# Sequence changes in a minibinder against an AsnC family transcriptional regulator from Bacteroidales

The target is an AsnC family transcriptional regulator from Bacteroidales, possibly one domain of the full protein.

Target sequence: METLDKIDLQILRVLQENARLTTKELAARVSLSSTPVFERLKRLEANGYIKKYMAIVDAEKLHQGFIVFCKVKMTRLNRDIAQDFSRIVQGIPEVTECYNISGSYDYLLKIHAKDMKHYQAFILNVLGTIEHLSSLESVFVMDELKHTYGIHF

Starting minibinder sequence, 85 residues: DIIDDIMAFFLSLAKELVSKSGDATIEISETDDKYTVTITIKLKGNSSKQLINHISMSKDNPKKRKKFKKLIKALRKLLKKKKKR

The structures and binding outcomes below are all computed rather than measured, and no experiment has tested them.

## 1. Ile2Trp + Asp5Val + Ile6Trp

This design combines three mutations in the binder's first helix: Ile2Trp, Asp5Val and Ile6Trp. Together they are predicted to impair binding relative to the starting sequence. In that parent sequence, Ile2 packs against target Phe66, Ile6 sits against target Phe66 and Phe140, and Asp5 has no steady partner. The mutant complex is not modelled reliably enough to read new contacts. Trp is much larger than Ile, so crowding at this greasy patch is a possible inference, but the three mutations are not separated. The parent sequence is unchanged.

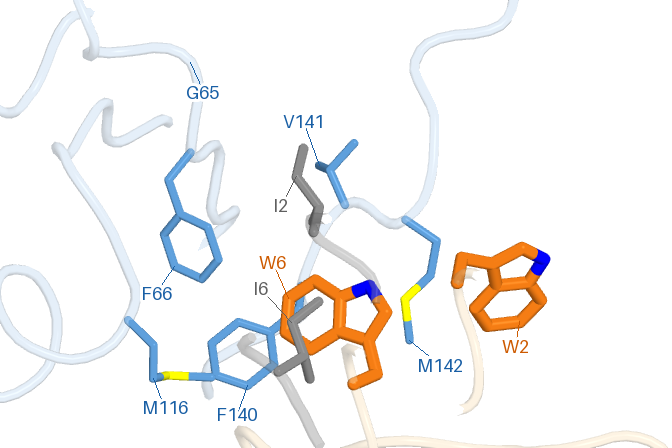
Close-up of Ile2Trp and Ile6Trp, with the old side chains in gray, the new ones in orange and target residues including Phe66, Met116, Phe140 and Met142 in blue. Each close-up shows one of several predicted models, with close polar atoms joined by dashes; the discussion ignores those that don't recur across predictions.

## 2. Ile55Leu

Ile55Leu, a single mutation in the binder's third strand, is predicted to improve binding. Both the old Ile and the new Leu pack against target Met142, and no other contact is seen to change. The two side chains are equally hydrophobic and similar in size, so the listed contacts do not explain the gain. They show only that Leu keeps a nonpolar partner for the Met. Leu55 is carried forward into the parent sequence.

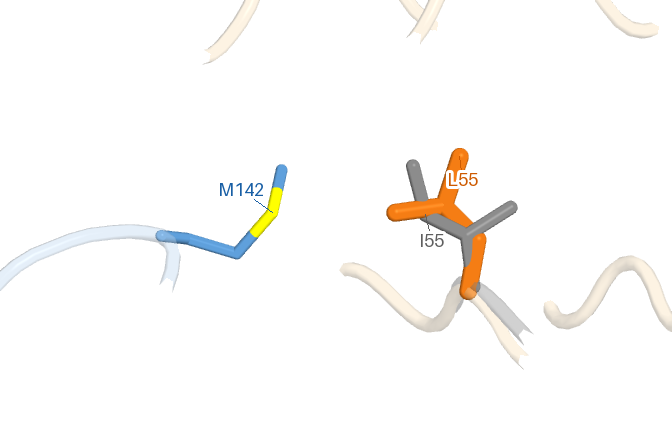
Close-up of Ile55Leu beside target Met142.

## 3. Asn53Glu

Asn53Glu, also in the third strand, is predicted to impair binding strongly. In the parent sequence, Asn53 hydrogen-bonds to target Gln120 and packs against target Phe140, so a small, neutral polar side chain serves both neighbors. With Glu, the model no longer gives a dependable placement, and the replacement contacts cannot be described. A reasonable inference is that a negative charge is poorly suited to a site beside the aromatic ring of Phe140. Because this mutation stands alone, the loss belongs to it. Asn53 stays.

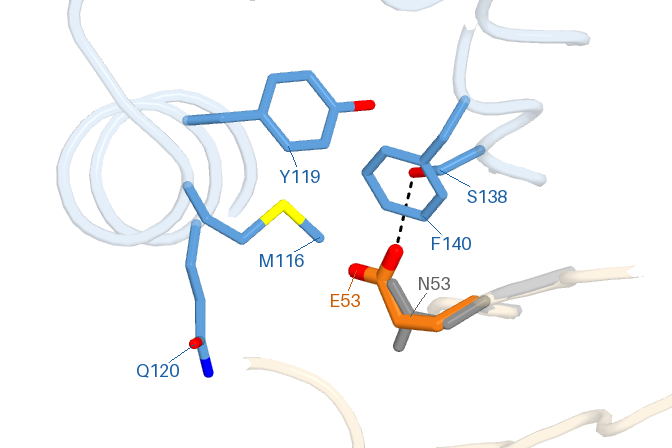
Close-up of Asn53Glu with target Met116, Tyr119, Gln120, Ser138 and Phe140.

## 4. Ile52Phe + Ser56Gly

The next design changes two third-strand residues, Ile52Phe and Ser56Gly, and is predicted to impair binding strongly. The parent's Ile52 forms backbone-to-backbone hydrogen bonds with target Leu136 and Ser138, while its side chain packs against target Glu137. Ser56 only grazes target Met142. The mutant interface is too uncertain to show which of these contacts survive. Phe is bulkier than Ile and may fit poorly on this strand, but Gly, which lacks a side chain, arrives at the same time, so the cause remains open. Neither mutation is kept.

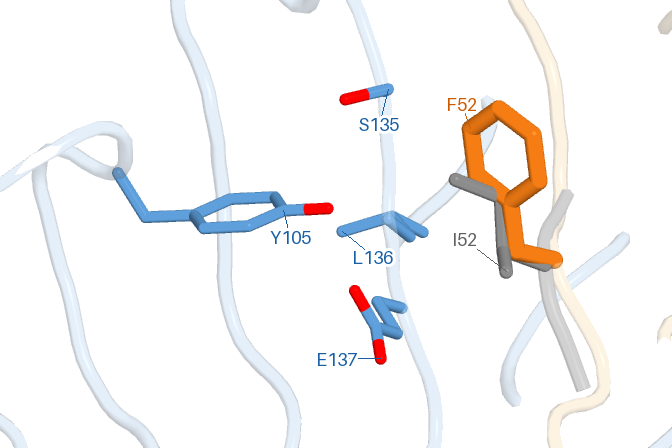
Close-up of Ile52Phe with target Tyr105, Ser135, Leu136 and Glu137.

## 5. Ser47Pro + Lys49Ile

Two mutations in the loop before the third strand, Ser47Pro and Lys49Ile, are together predicted to improve binding. Ser47 makes only a marginal contact with target Leu133, whereas Pro47 packs against target Thr75. The side chain of Lys49 hydrogen-bonds to the backbone of target Gly128 and Ile130 and also packs against target Leu133. Ile49 gives up those hydrogen bonds but retains the Leu133 contact. The inference is that a hydrophobic side chain suits Leu133 better than a charged one, though the pair does not reveal each mutation's share. Both enter the parent sequence.

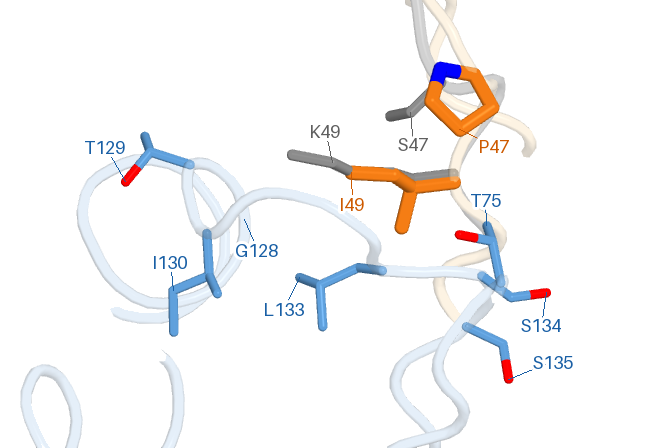
Close-up of Ser47Pro and Lys49Ile with target Thr75, Gly128, Ile130 and Leu133 among the residues drawn.

## 6. Ile2Leu + Ser56Gln

Ile2Leu in the first helix and Ser56Gln in the third strand are tried together, and the design is predicted to impair binding strongly. Yet Leu2 still packs against target Phe66, as Ile2 does, and Gln56 touches target Met142 as lightly as Ser56. Binder Ile6 even gains a contact with Met142. These contacts offer no explanation for so large a loss, and the design cannot say which mutation is responsible. The parent sequence keeps Ile2 and Ser56.

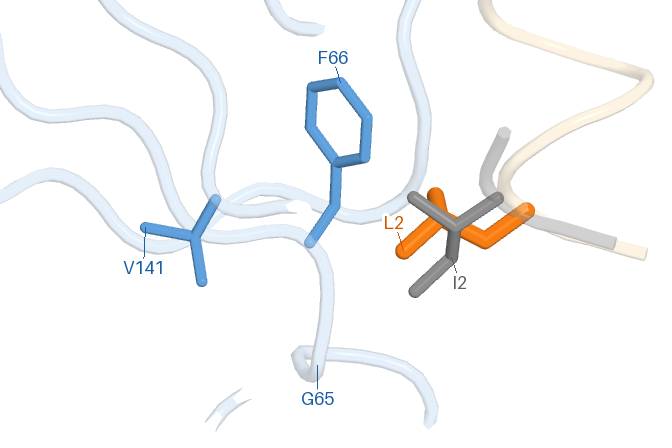
Close-up of Ile2Leu with target Gly65, Phe66 and Val141.

## 7. Leu51Tyr + Lys83Ala

Combining Leu51Tyr in the third strand with Lys83Ala in the second helix is predicted to improve binding. Leu51 packs against target Ile123 and Leu136; Tyr51 keeps both, adds packing against target Gln120 and hydrogen-bonds to it. Position 83 has no steady target contact before or after. Elsewhere, binder Ile6 gains target Met116, binder Leu43 gains target Ile123, and the Asn46 side chain hydrogen-bonds to the backbone of target Gly128, while binder His54 stops packing against target Glu137. Tyr offers both an aromatic ring and a polar group, which plausibly suits this mixed surface. Both mutations are carried forward.

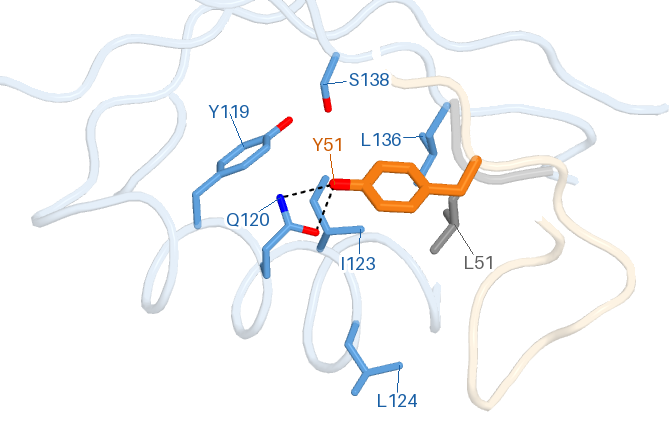
Close-up of Leu51Tyr with target Tyr119, Gln120, Ile123, Leu124, Leu136 and Ser138.

## 8. Ile52Val

The single mutation Ile52Val is predicted to leave binding essentially unchanged. Val52 retains the backbone-to-backbone hydrogen bonds with target Leu136 and Ser138 and the packing against target Glu137. The one recorded loss lies elsewhere, where binder Leu43 no longer packs against target Ile123. Val is slightly smaller than Ile but just as nonpolar and also branched near the backbone, which fits the neutral result. The parent sequence retains Ile52.

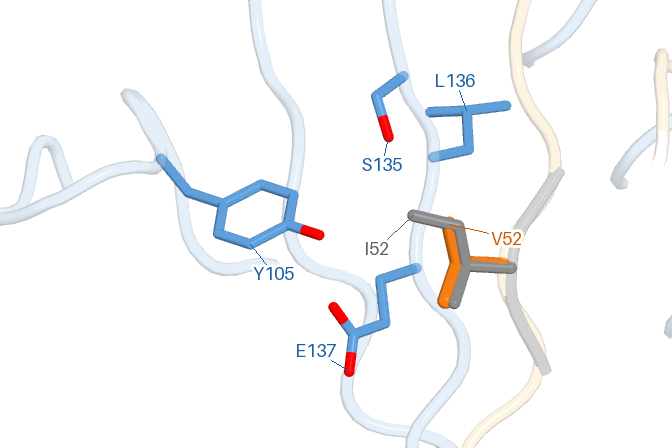
Close-up of Ile52Val with target Tyr105, Ser135, Leu136 and Glu137.

## 9. Lys44Pro

Lys44Pro, in a binder loop, has almost no predicted effect on binding. Lys44 only brushes target Leu124, whereas Pro44 packs against it. At the same time, neighboring binder Leu43 loses its contact with target Ile123. One hydrophobic contact gained and one lost may roughly cancel, although that balance is an inference. The parent sequence continues with Lys44.

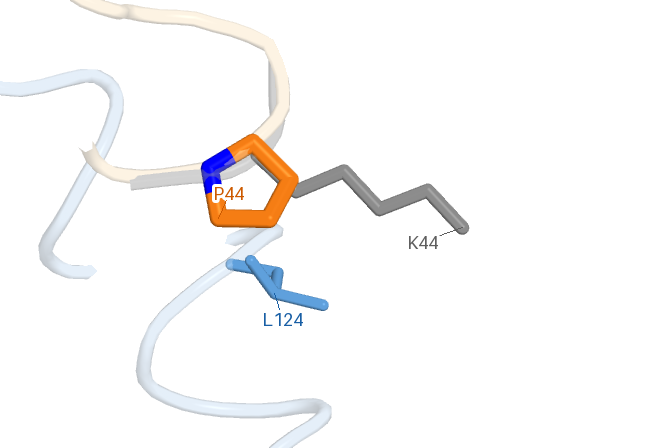
Close-up of Lys44Pro beside target Leu124.

## 10. Asp5Glu + Ile52Val

Asp5Glu in the first helix joins Ile52Val in the third strand, and the design is predicted to bind about as well as the parent sequence. Asp5 makes slight contact with target Met116; the longer Glu5 side chain hydrogen-bonds to that residue's backbone. Val52 again preserves the contacts of Ile52 with target Leu136, Glu137 and Ser138. The backbone of binder Gln50 also gains a hydrogen bond to target Ser135. Glu's extra length plausibly explains its new bond, but the added contacts bring no clear predicted benefit. Neither mutation is adopted here.

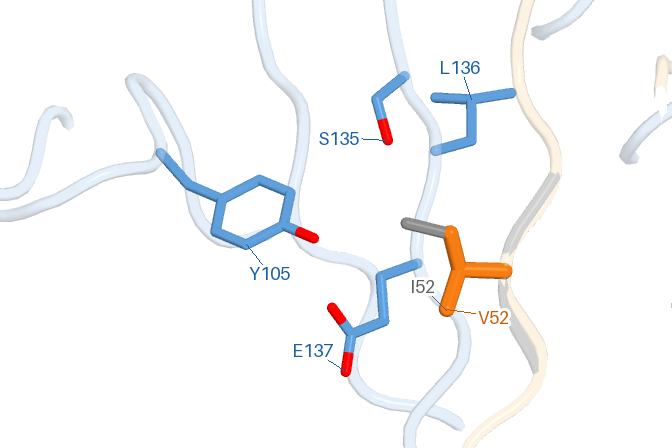
Close-up of Ile52Val, from the design that also carries Asp5Glu, with target Tyr105, Ser135, Leu136 and Glu137.

## 11. Ile6Leu + Phe9Trp

This design pairs two first-helix mutations, Ile6Leu and Phe9Trp, and is predicted to impair binding. Leu6 keeps target Phe66 and Phe140 but exchanges target Met116 for Met142. Trp9 packs against target Met116 and Gln120, just as Phe9 does. Binder His54 also gains a hydrogen bond and packing with target Glu137. Most contacts are thus preserved or added, and they do not account for the loss; Trp's larger size may be a factor. Ile6 and Phe9 remain.

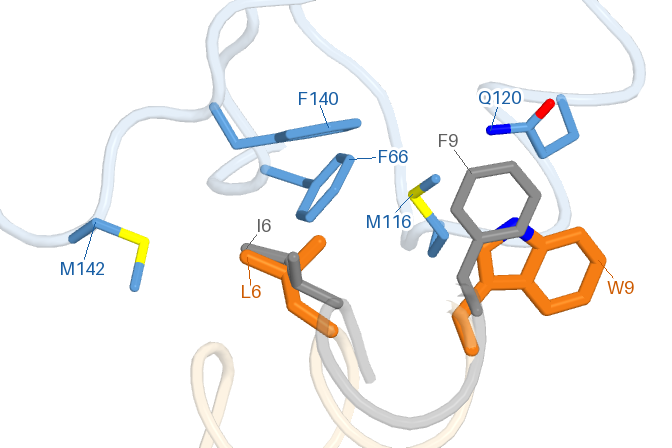
Close-up of Ile6Leu and Phe9Trp with target Phe66, Met116, Gln120, Phe140 and Met142.

## 12. Ile3Ala + Ser48Leu + Gln50His

Ile3Ala in the first helix, Ser48Leu in a loop and Gln50His in the third strand are together predicted to impair binding strongly. Ile3 packs against target Met142, but the much smaller Ala3 hardly reaches it. Leu48 loses Ser48's light touch on target Leu133 and keeps only a faint one with Ser134. His50 retains its backbone pairing with target Ser134 and Leu136 and its packing against Ser135. Elsewhere, binder Ile6 trades target Met116 for Met142, Pro47 gains Thr75, and Leu43 and Asn46 lose their respective contacts with Ile123 and Gly128. Lost hydrophobic bulk at position 3 is a plausible contributor, not an isolated cause. All three mutations are dropped.

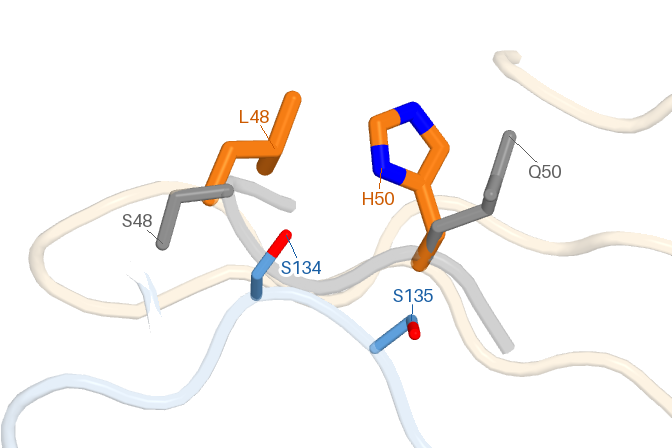
Close-up of Ser48Leu and Gln50His with target Ser134 and Ser135.

## 13. Leu43Arg + Asn46Lys + Gln50Thr

Two loop mutations, Leu43Arg and Asn46Lys, accompany Gln50Thr in the third strand; the design shows no meaningful predicted change in binding. Arg43 packs against target Leu124 instead of Ile123, and Lys46 loses the side-chain hydrogen bond to the backbone of target Gly128. Thr50 preserves the backbone pairing with target Ser134 and Leu136 and the packing against Ser135. Binder Tyr51 shifts from target Gln120 toward Leu124, and Ile6 loses Met116. The inference is that the contacts of Leu43 and Asn46 are not essential. The parent sequence is unaltered.

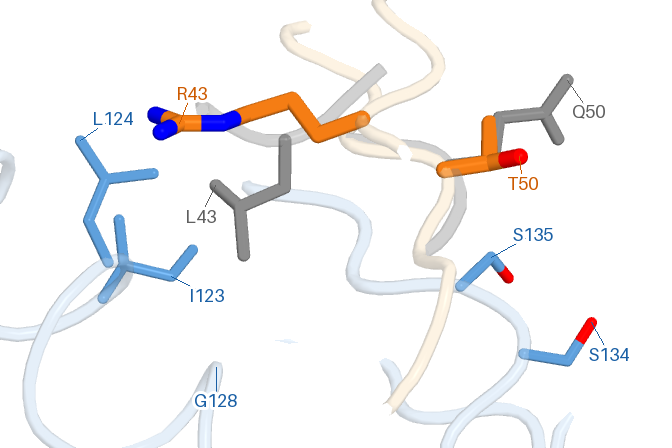
Close-up of Leu43Arg and Gln50Thr with target Ile123, Leu124, Gly128, Ser134 and Ser135.

## 14. Ile6Val + Asn46Leu + Ile52Leu

Ile6Val, Asn46Leu and Ile52Leu span the first helix, a loop and the third strand, and together are predicted to impair binding strongly. In the parent sequence, Ile6 packs against target Phe66, Met116 and Phe140, Asn46 hydrogen-bonds to the backbone of Gly128, and Ile52 pairs with Leu136 and Ser138 while covering Glu137. The new arrangement is too poorly defined to compare. Val's smaller size could weaken packing at position 6, but no single mutation can be blamed. None is retained.

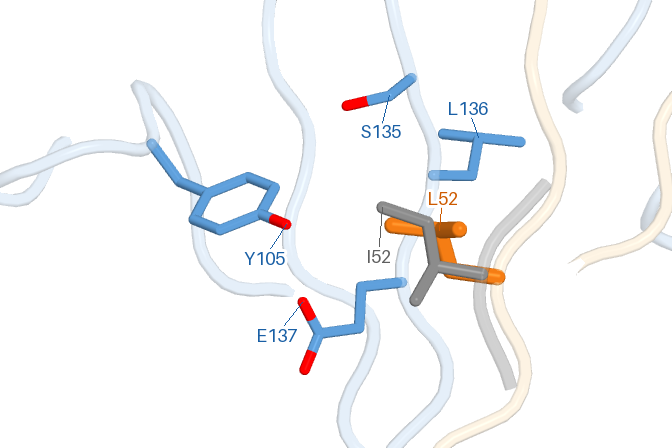
Close-up of Ile52Leu with target Tyr105, Ser135, Leu136 and Glu137.

## 15. Phe9Gln + Gln50Asn

With Phe9Gln in the first helix and Gln50Asn in the third strand, the design is predicted to impair binding. Phe9 packs against target Met116 and Gln120; Gln9 keeps only Met116. Asn50 maintains the backbone pairing and Ser135 packing of Gln50. Binder Asp5, Phe10 and Pro47 gain contacts with target Met116, Met116 and Thr75, while Ile6, Leu43 and Asn46 lose theirs with Met116, Ile123 and Gly128. Replacing an aromatic side chain with a polar one probably weakens the helix contact, though the mutations are paired. Both are rejected.

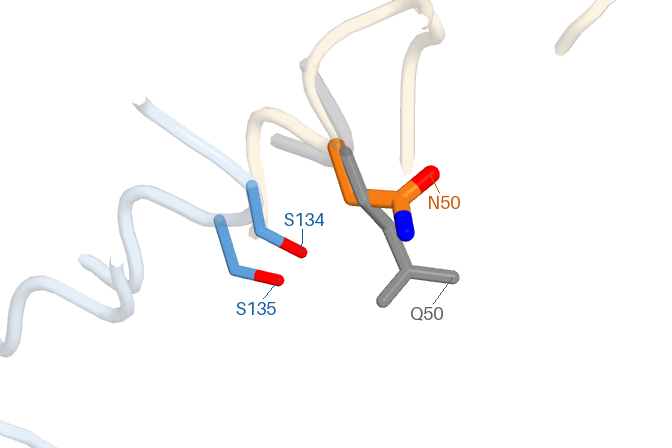
Close-up of Gln50Asn with target Ser134 and Ser135.

## 16. Ile52Pro + Asn53Phe

Adjacent third-strand mutations, Ile52Pro and Asn53Phe, are predicted to impair binding strongly. Ile52 supplies backbone hydrogen bonds to target Leu136 and Ser138, while Asn53 lightly touches target Gln120, Ser138 and Phe140. No trustworthy replacement interface emerges. Pro lacks the backbone N-H that other residues can donate, so disrupted strand pairing is a likely inference; Phe's added bulk may also matter. The parent sequence keeps Ile52 and Asn53.

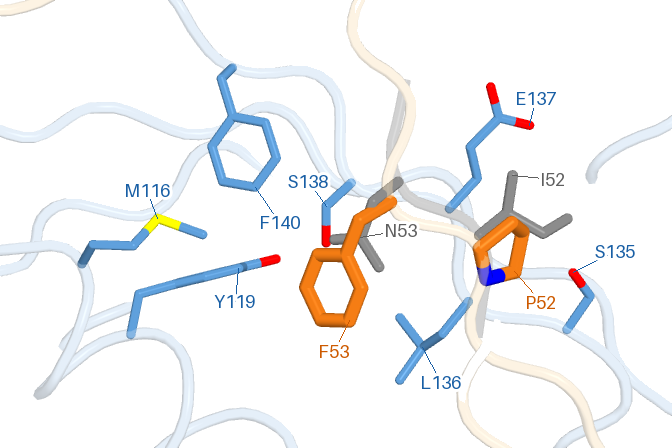
Close-up of Ile52Pro and Asn53Phe with target Gln120, Leu136, Glu137, Ser138 and Phe140 among the residues drawn.

## 17. Asp5Glu + Ile41Tyr + Gln50Thr

Asp5Glu, Ile41Tyr in the second strand and Gln50Thr are together predicted to improve binding. Glu5 packs against target Asp115 and Met116 and hydrogen-bonds to the Met116 backbone, despite lying near the like charge of Asp115. Ile41 has no steady contact, whereas Tyr41 hydrogen-bonds to target Gln120. Thr50 keeps the contacts of Gln50. Binder Tyr51 gains Leu124, while Ile6, Leu43 and Ile49 lose Met116, Ile123 and Ser135, respectively. Tyr41's polar group may help, but its effect is not isolated. All three mutations join the parent sequence.

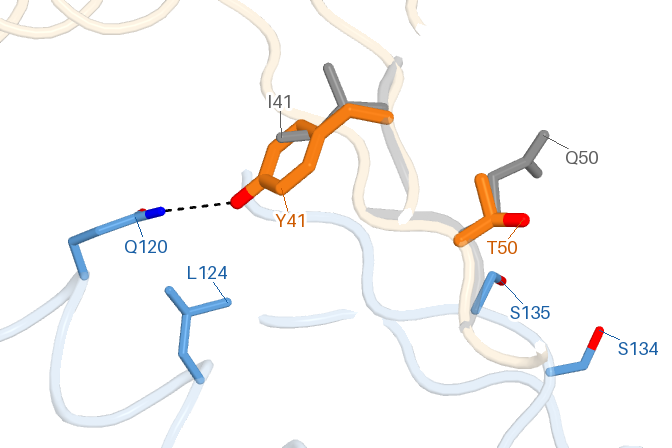
Close-up of Ile41Tyr and Gln50Thr with target Gln120, Leu124, Ser134 and Ser135.

## 18. Ile2Pro + Ile49Leu + His54Asn

Ile2Pro in the first helix, Ile49Leu in the loop and His54Asn in the third strand are together predicted to improve binding. Pro2 still packs against target Phe66. Leu49 keeps target Gly128, Leu133 and Leu136 and adds Ser135. Asn54 retains the hydrogen bond to target Glu137 and the backbone pairing with Ser138, but loses His54's packing against Glu137. Binder Leu43 and Thr50 also lose packing against Leu124 and Ser135. Leu49's extra contact may contribute, but the gain cannot be assigned to one mutation. All three are adopted.

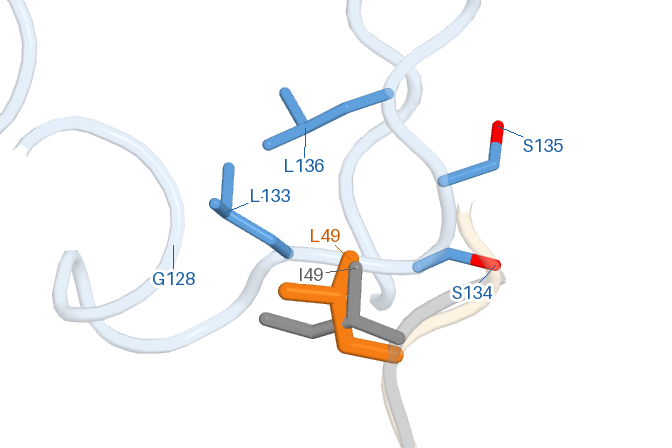
Close-up of Ile49Leu with target Gly128, Leu133, Ser134, Ser135 and Leu136.

## Final sequence

The last design is the overall best, with a large predicted improvement over the starting sequence.

Final minibinder sequence: DPIDEIMAFFLSLAKELVSKSGDATIEISETDDKYTVTITYKLKGNPSLTYINNLSMSKDNPKKRKKFKKLIKALRKLLKKKAKR

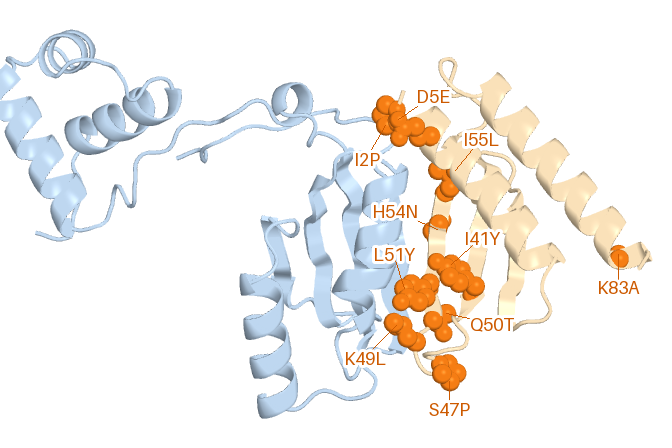
The whole final complex, with the target in pale blue, the binder in pale orange and the side chains that differ from the start shown as orange spheres.

## What this target wants from a binder

The predictions favor a hydrophobic first helix beside a well-paired third strand. On the helix, binder positions 2, 3, 6, 9 and 10 meet target Phe66, Met116, Phe140 and Met142. Keeping Ile3, Ile6 and Phe9 is the cautious choice, since every design that changes them is predicted to do worse, always alongside other mutations. Position 2 accepts Pro in an improved combination, while designs with Trp or Leu there lose. Glu5 can reach the Met116 backbone, but its own benefit is unproven.

On the strand, positions 50, 52 and 54 pair through their backbones with target Ser134, Leu136 and Ser138. Position 52 favors Ile or Val; Phe, Leu and Pro appear only in strongly impaired combinations. Thr is tolerated at 50, and Asn at 54 retains a hydrogen bond to Glu137. Position 53 favors a small neutral polar residue such as Asn: Glu alone is strongly unfavorable, and Phe fails alongside Pro52. Leu55 is the clearest single gain, facing Met142.

Around target Gln120, Ile123 and Leu124, Tyr at positions 41 and 51 combines aromatic surface with hydrogen-bonding ability, although both arrive with other mutations. At position 49, a hydrophobic residue, Ile or Leu, suits the patch around Leu133. The main things to avoid are charge at position 53, proline at 52 and lost hydrophobic bulk on the helix, the last two with the doubt that combined mutations leave.